# Reading a glutamate strand: antibody changes against CMN55_05465

The residue to know on this target is a glutamate on a strand, with greasy and small side chains for neighbors. A binder here has to satisfy a negative charge while also covering a mostly nonpolar surface. The target is UPF0235 protein CMN55_05465 from *Sneathiella*, and the binder is an antibody Fv. Structures and outcomes alike come from computation; nobody measured an affinity, so every verdict below is a prediction.

Target sequence: MTLPVRRGAAGAFLDIRLTPGAAQNRIEEIFMDGDGRVRLKVKVTAIPEKGKANEALVKLLAKSLKCGKGRIEVAAGKLDRNKTVLVLGDPAETEIDIKKWLETV

Starting antibody, heavy then light chain: VH: QVQLLESGGGLVQPGRSLRLSCAASGFTLDDYNMHWVRQPPGKGLEWVSGSRSDSNFAVYADSVKGRFTISRDSAKNSLHLQMNSLRVEDTALYYCAKVGTDSDSPSSGLSAFGIWGQGTMVTVSS VL: AIRMTQSPSSLSASVGDRVTITCRASQSISYSLNWYQQKPGKAPNLLIYAASDRPSGVPSRFSGSGSGTDFTLTISSLQPEDFATYYCQQSWDYPRTFGGGTKVEIK

Predicted starting complex, target first:
């Protein structure tokens, strides 16, 4: 199973399945979606109101990756549970760092 | 009311420097992603630089890397663009832009330029 | 960098016409495509974000569609005040890139 991370021009993209309104904030396991795409499952307590779930996602990822929130941007997935985030940095180094981080879930 | 006002443009010779300012009112600039976008006379829009709300992270167009520096002044609630080694190709109207609309939260994930200033003109000519 | 190809570069149309402007990205950008309207002598205004979302205050005759690489801005009934240049812009990756613009002239 491939990892849900790929290199971009300004960092690395990470594919997410976000569950809002959960009991707690958690980064969970990698899974294969019904469309064959691999995603990292993430739960947040924030409700799926405009921007609140995305804000919580960015905050949780930044804490777990031990980086500033300014490095993390939701690149796609307006109201969709399936999101793609861009983690800013050197593309090759960032992709490697995220791959190592994903092995800890 | 949310507003952006650019200043610091002018006529300069190639190789010289200018410092642009963008005064923000109606919101705290440090809470939002901010950008510079330029438009050469009679031409299209070109993205120049972006400053993330985390004050130490900035991105640049390849055409300006190493010559331009984006920065923030929290005390003045202003965005700046230091432009060194100016070239004729840098001639443009320079806009300051805020990500999101006047009602969006800083981390909403909206990435579009919702609020623009009126621009300040930079002319680089011999 | 992600190249944005916008067409046509200009068009003339009558009041009441349906107008369609297209934007193609050199790679998939998902739904991360914005449209701006710029009137002569003015700053750009955000018209559409996230391919199809309309900010408050934008008339309903403006609509956006598409995903991946192919995007469309539609003006369902052109009004005299719609004389402007329209730009698409991707917000998927950096550098941010704009299309070359479409100048709309009213006959």
């Amino acid at each position: 199973m491939t990892l849900p991370v790929r290199r971009g021009a300004a960092g690395a993209f990470l594919d997410i399945r976000l569950t809002p309104g959960a009991a707690q904030n958690r980064i969970e396991e990698i899974f294969m979606d019904g469309d064959g795409r691999v995603r990292l499952k993430v739960k947040v307590t924030a409700i799926p109101e405009k921007g609140k779930a995305n804000e919580a996602l960015v905050k949780l990822l930044a804490k777990s990756l031990k980086c500033g929130k300014g490095r993390i941007e939701v690149a796609a997935g307006k109201l969709d549970r399936n999101k793609t985030v861009l983690v800013l940095g050197d593309p090759a180094e960032t992709e490697i760092d995220i791959k190592k981080w994903l092995e800890t879930v | 009311q949310v507003q952006l006002l650019e200043s610091g443009g002018g006529l300069v010779q190639p190789g010289r420097s200018l410092r642009l300012s963008c005064a923000a009112s109606g919101f705290t600039l440090d809470d939002y992603n901010m950008h510079w976008v330029r438009q050469p006379p009679g031409k299209g829009l070109e993205w120049v630089s972006g400053s993330r709300s985390d004050s130490n992270f900035a991105v640049y167009a390849d055409s300006v890397k190493g010559r331009f520096t984006i920065s923030r002044d929290s005390a003045k609630n202003s965005l700046h663009l230091q432009m060194n080694s100016l070239r004729v190709e840098d001639t443009a109207l320079y806009y300051c832009a805020k990500v999101g609309t006047d009602s969006d939260s800083p981390s909403s994930g909206l990435s579009a330029f919702g609020i623009w200033g009126q621009g300040t003109m930079v002319t680089v000519s011999s | 960098a992600i190249r944005m190809t916008q067409s046509p570069s200009s068009l003339s149309a009558s009041v009441g016409d349906r107008v369609t402007i297209t934007c193609r990205a050199s790679q998939s950008i998902s739904y991360s495509l914005n449209w701006y309207q710029q009137k002569p002598g003015k700053a750009p205004n955000l018209l559409i974000y996230a391919a199809s979302d309309r900010p408050s205050g934008v008339p309903s005759r403006f609509s956006g569609s598409g995903s991946g690489t192919d995007f469309t801005l539609t003006i369902s009934s052109l009004q005299p005040e719609d004389f402007a240049t329209y730009y698409c812009q991707q917000s998927w990756d950096y550098p941010r890139t704009f299309g070359g613009g479409t100048k709309v002239e009213i006959k």

Antibody residues carry the prefix H: or L: and are counted straight along each chain; residues without a prefix belong to the target. That glutamate is E73. In the starting model, H:R52 and L:R96 both form salt bridges with it and L:Y94 hydrogen-bonds to it. Nearby, L:W92 covers F13, A75, A76 and T84, while L:D93 reaches the loop at A9 and A10. Each mutant below is compared with the baseline, meaning the best design up to that point.

## H:D54→T + L:S52→D

This double mutant appears to impair predicted binding to the target, and by a wide margin. H:D54, in CDR-H2, had only grazed G68, K69 and G70; the threonine packed against K69. In CDR-L2, L:S52 had hydrogen-bonded to K78, and the aspartate made a salt bridge with it instead. Both new contacts look reasonable, so they don't explain the drop. One possible factor is that H:D54→T removes a negative charge near K69, but the two changes were never separated. The baseline stayed as it was.

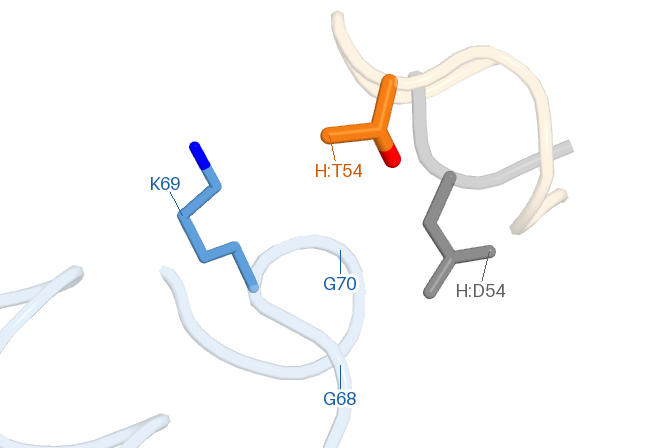
Close-up of H:D54→T, with the old side chain in gray, the new one in orange and the target's G68, K69 and G70 in blue. The close-ups each come from a single predicted structure, whose polar contacts are dashed; the discussion ignores those that don't recur across predictions.

## L:W92→Y

Once the L:W92→Y variant is considered, binding is expected to decrease relative to the baseline. The tryptophan, in CDR-L3, lay against F13, A75, A76 and T84. Tyrosine kept the first three, lost T84 and gained a hydrogen bond to R6. Elsewhere, L:S52 lost its bond to K78 and L:D93 lost part of its hold on A9 and A10. The likely reason is size: tyrosine is also aromatic, but it covers less nonpolar surface. The tryptophan stayed.

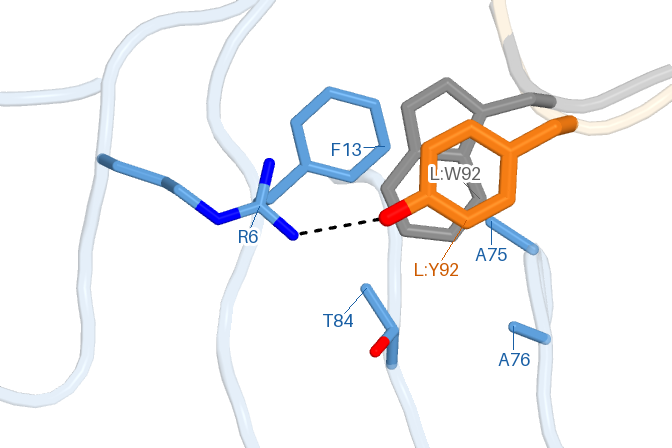
Close-up of L:W92→Y with the target's R6, F13, A75, A76 and T84.

## H:S105→T

With H:S105→T, the predicted hold on the target is essentially unchanged. This serine, in CDR-H3, only brushed E55, and the threonine made no steady contact with the target at all. Little was there to lose, which probably explains the flat result. The change was not carried forward.

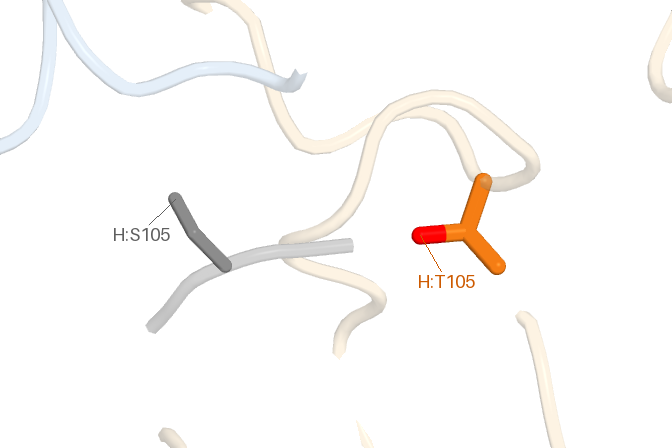
Close-up of H:S105→T, the old binder laid onto the new pose, with no target residue close enough to be drawn.

## L:D93→N

L:D93→N appears to impair predicted binding strongly. The aspartate, in CDR-L3, hydrogen-bonded to the backbone of A9 and A10 and packed against A9 and F13. The model could not place the asparagine with any confidence, so its contacts can't be read. Asparagine is nearly the same size but has no charge, which suggests that the negative charge matters here. The aspartate stayed in the baseline.

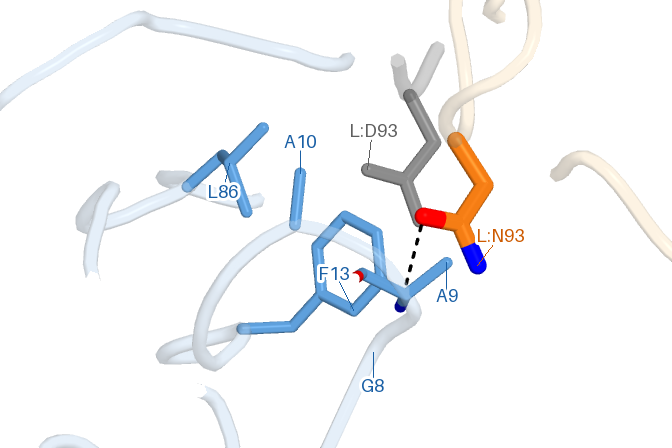
Close-up of L:D93→N with the target's G8, A9, A10, F13 and L86.

## L:Y94→G

Once L:Y94→G is considered, binding is expected to fall far below the baseline. The tyrosine, also in CDR-L3, packed on A10, E73, L86 and L88 and hydrogen-bonded to E73. Glycine has no side chain to do any of that, and the model gave no trustworthy position for it. Losing the whole aromatic group is the probable cause.

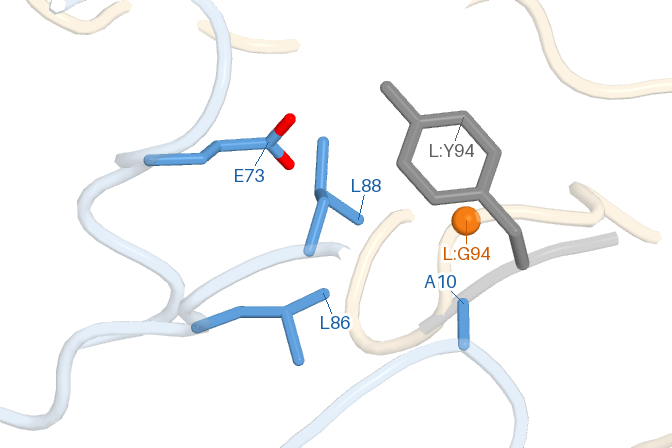
Close-up of L:Y94→G, the variant laid onto the earlier design's pose, with the target's A10, E73, L86 and L88.

## L:D93→L

With L:D93→L, the predicted hold on the target loosens badly. The baseline aspartate was still bonded to the backbone of A9 and A10. Leucine is nonpolar and its side chain cannot hydrogen-bond, so it can't replace those contacts, whatever it might add against F13. Its modelled position was too uncertain to say more.

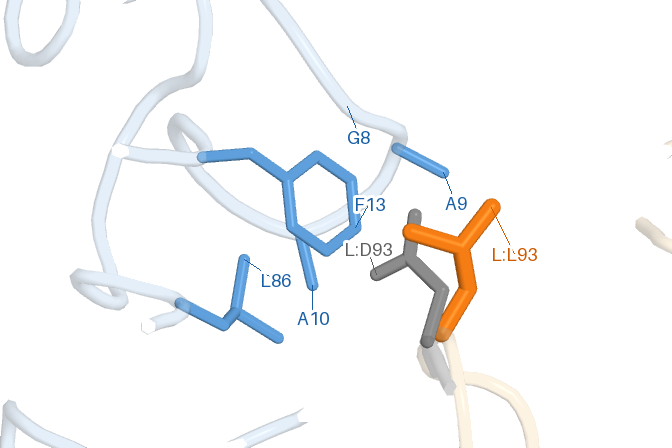
Close-up of L:D93→L, the variant laid onto the earlier design's pose, with the target's G8, A9, A10, F13 and L86.

## H:S107→N + L:D93→E

This pair appears to impair predicted binding to a large degree. H:S107, in CDR-H3, had packed on E55, and the asparagine found no steady contact. L:D93→E kept the negative charge, the packing on A9 and F13 and the bond to the backbone of A9, but lost the one to A10. Glutamate's extra length may suit this spot poorly, though H:S107→N could share the blame. Neither change was kept.

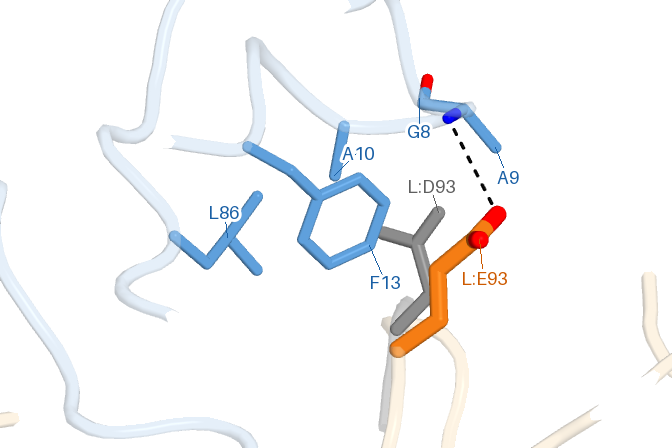
Close-up of L:D93→E, from the mutant that also carried H:S107→N, with the target's G8, A9, A10, F13 and L86.

## L:S30→Y

Once L:S30→Y is considered, binding is expected to decrease relative to the baseline. The serine, in CDR-L1, just touched A76, whereas the tyrosine packed on it properly. That is more contact and a poorer prediction, and the contacts don't say why. The serine stayed.

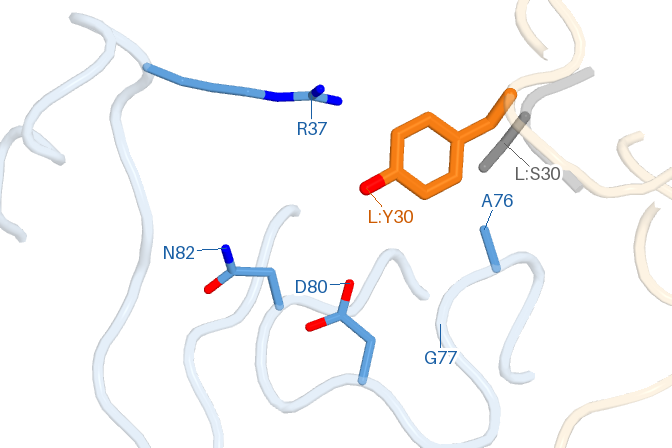
Close-up of L:S30→Y with the target's R37, A76, G77, D80 and N82.

## H:D104→E + L:D93→E

With this pair, the predicted hold on the target loosens greatly. H:D104, in CDR-H3, had no steady target contact before or after the change. L:D93→E this time kept every listed contact of the aspartate: the backbone of A9 and A10, plus packing on A9 and F13. H:F57 gained packing on G89 and L:Y49 on K78, while L:S52 lost its bond to K78. Nothing there accounts for so large a drop, and the pair can't be split.

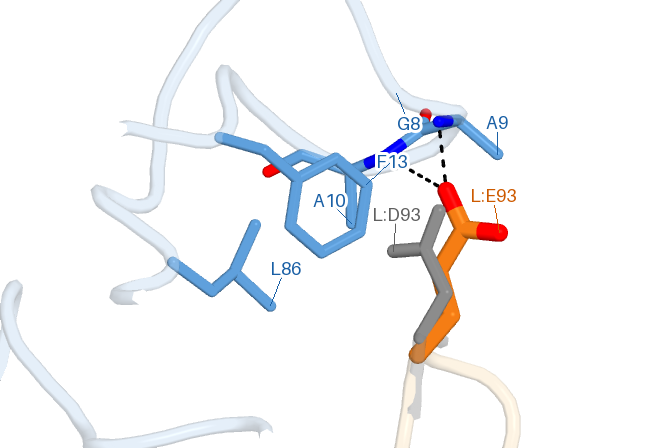
Close-up of L:D93→E, from the mutant that also carried H:D104→E, with the target's G8, A9, A10, F13 and L86.

## L:R96→H

L:R96→H appears to impair predicted binding to the target. The arginine, in CDR-L3, held a salt bridge with E73; the histidine hardly reached that residue. Histidine is mostly uncharged at neutral pH, so losing a dependable positive charge beside E73 is the likely reason. New hydrogen bonds from H:D54 to the backbone of G70 and from H:S105 to the backbone of K50 did not make up for it.

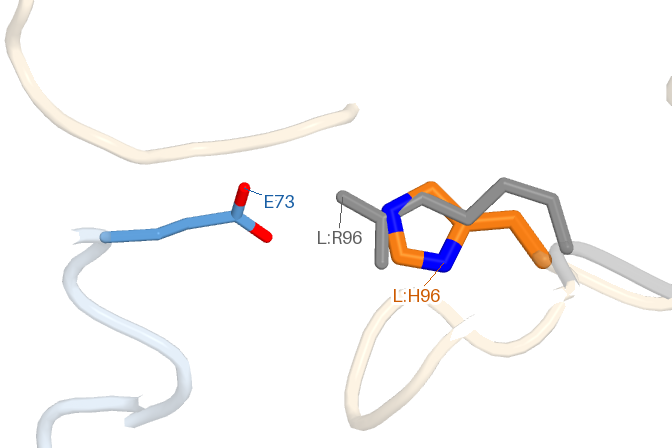
Close-up of L:R96→H with the target's E73.

## L:Y31→D

Once L:Y31→D is considered, binding is expected to increase relative to the baseline. The tyrosine, in CDR-L1, had packed on K78. The aspartate gave that up for a hydrogen bond to the backbone of G77. A small, acidic side chain plausibly suits this polar loop, where a lysine sits close by. The new baseline carries L:D31.

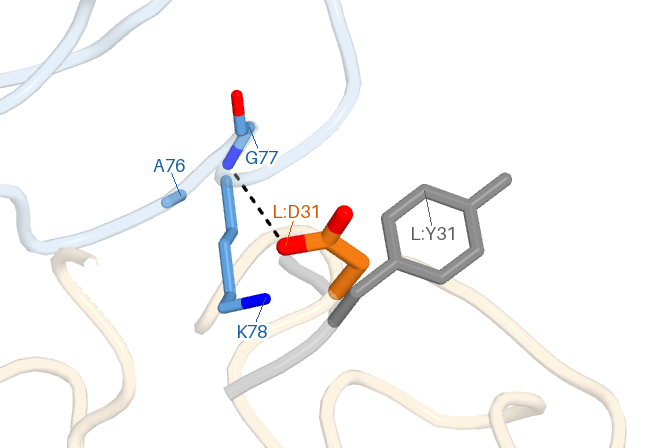
Close-up of L:Y31→D with the target's A76, G77 and K78.

## H:S108→T + L:D93→W

With this pair, the predicted hold on the target loosens severely. H:S108, in CDR-H3, had hydrogen-bonded through its own backbone to N54, and L:D93 still held the backbone of A9 and A10. The model was unsure of both replacements. Tryptophan is far bulkier than aspartate and has no charge, a plausible reason for trouble, but H:S108→T was not tested alone. The baseline kept both original residues.

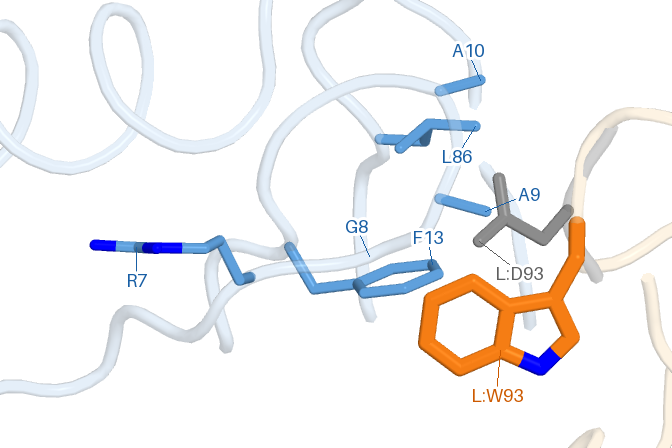
Close-up of L:D93→W, the variant laid onto the earlier design's pose, with the target's R7, G8, A9, A10, F13 and L86.

## H:S111→T

H:S111→T appears to improve predicted binding to the target. The serine, in CDR-H3, made no steady contact, while the threonine packed against E73. Threonine keeps the hydroxyl and adds a methyl group, and that little extra bulk probably supplies the contact. H:T111 joined L:D31 in the baseline.

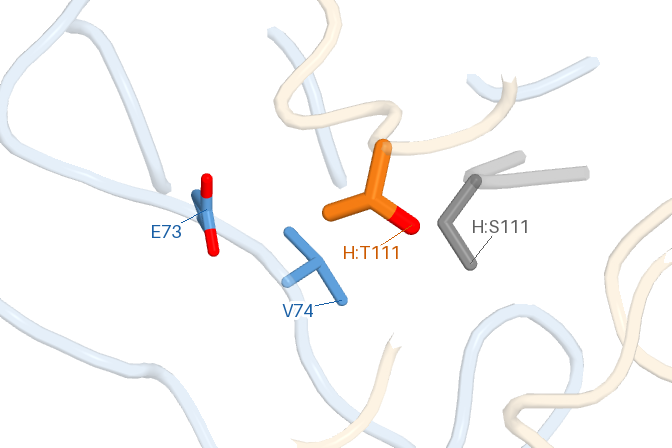
Close-up of H:S111→T with the target's E73 and V74.

## L:Y94→W + L:R96→K

Once this pair is considered, binding is expected to increase relative to the baseline. L:W94 kept the packing on A10, E73 and L88 and the hydrogen bond to E73, though it lost L86. L:K96 kept the salt bridge with E73. Both changes preserve the chemistry, one aromatic for another and one positive charge for another, but which of them helped is unknown. Both went into the baseline.

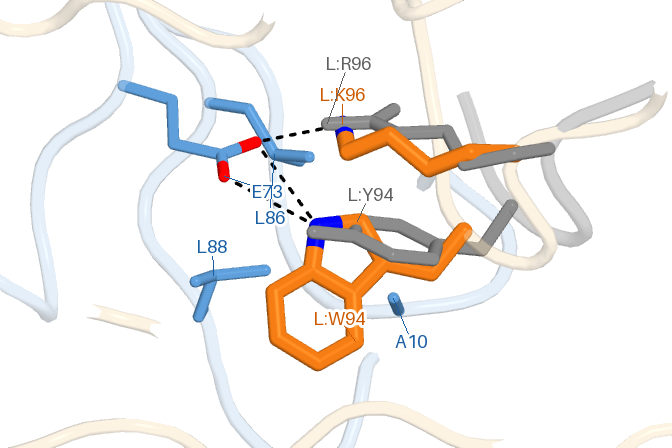
Close-up of L:Y94→W and L:R96→K with the target's A10, E73, L86 and L88.

## H:R52→F + H:S107→G

With this pair, the predicted hold on the target loosens sharply. In the current baseline, H:R52 of CDR-H2 packed on G70, R71 and L88 and hydrogen-bonded to the backbone of L88, despite sitting near the like-charged R71. Phenylalanine kept G70 and L88 but can't make that bond. H:S107 had packed on E55, K59 and K69, and glycine only skimmed N54, E55 and V58. Lost polar and side-chain contacts are the likely cause, with the shares unknown.

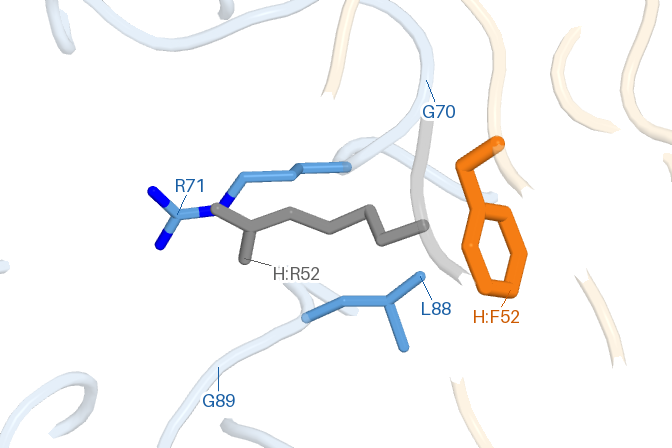
Close-up of H:R52→F with the target's G70, R71, L88 and G89.

## H:D54→H + L:W92→E

This pair appears to impair predicted binding heavily. H:D54 now hydrogen-bonded to the backbone of G68 and packed on it, and L:W92 still covered F13, A75, A76 and T84. Neither replacement could be placed reliably. Putting a charged glutamate where an aromatic ring met nonpolar side chains is a likely problem, though H:D54→H may contribute. Neither was carried forward.

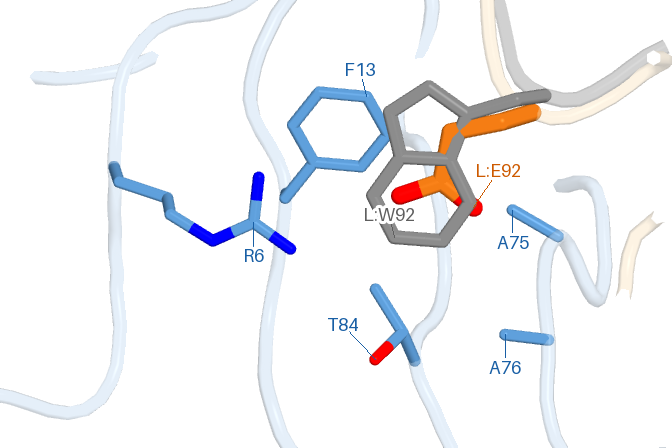
Close-up of L:W92→E with the target's R6, F13, A75, A76 and T84.

## Where the baseline ended up

The best design carries L:Y31→D, H:S111→T, L:Y94→W and L:R96→K, and is predicted to bind far better than the starting antibody.

Final antibody, heavy then light chain: VH: QVQLLESGGGLVQPGRSLRLSCAASGFTLDDYNMHWVRQPPGKGLEWVSGSRSDSNFAVYADSVKGRFTISRDSAKNSLHLQMNSLRVEDTALYYCAKVGTDSDSPSSGLTAFGIWGQGTMVTVSS VL: AIRMTQSPSSLSASVGDRVTITCRASQSISDSLNWYQQKPGKAPNLLIYAASDRPSGVPSRFSGSGSGTDFTLTISSLQPEDFATYYCQQSWDWPKTFGGGTKVEIK

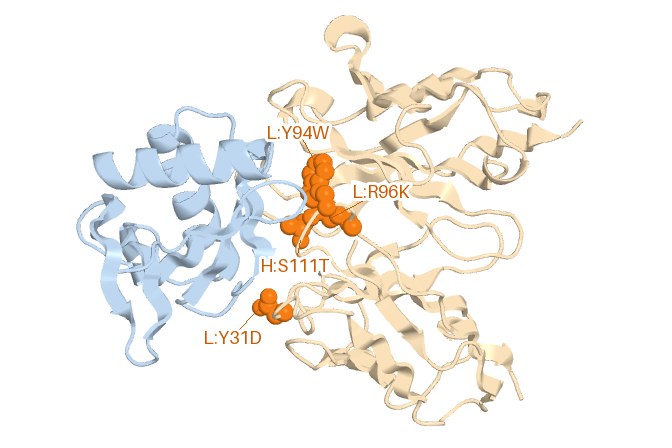
The whole final complex, with the target in pale blue, the binder in pale orange and the side chains that differ from the start as orange spheres.

## What this target wants from a binder

The predictions favor a light-chain CDR-L3 that does most of the work. Position L:92 wants a large aromatic side chain over F13, A75, A76 and T84: tryptophan outranked tyrosine, and glutamate failed in a pair. Position L:93 wants aspartate. Asparagine and leucine each did much worse alone, and glutamate and tryptophan did so in pairs, so matching the charge alone may not be enough.

Around E73, the predictions favor an aromatic at L:94 and a full positive charge at L:96. Glycine at the first and histidine at the second both lost ground, while tryptophan and lysine gained together. A threonine at H:111 adds a small contact with the same glutamate.

At the edges, a short acid at L:31 suits the loop at G77. Keeping H:R52 and H:D54 looks prudent, but they were only changed alongside other residues, so that advice is weaker. What to avoid is clearer: stripping side chains or charges that meet E73, or disturbing L:D93. Extra contact isn't a safe guide either, since L:S30→Y gained packing and still ranked lower.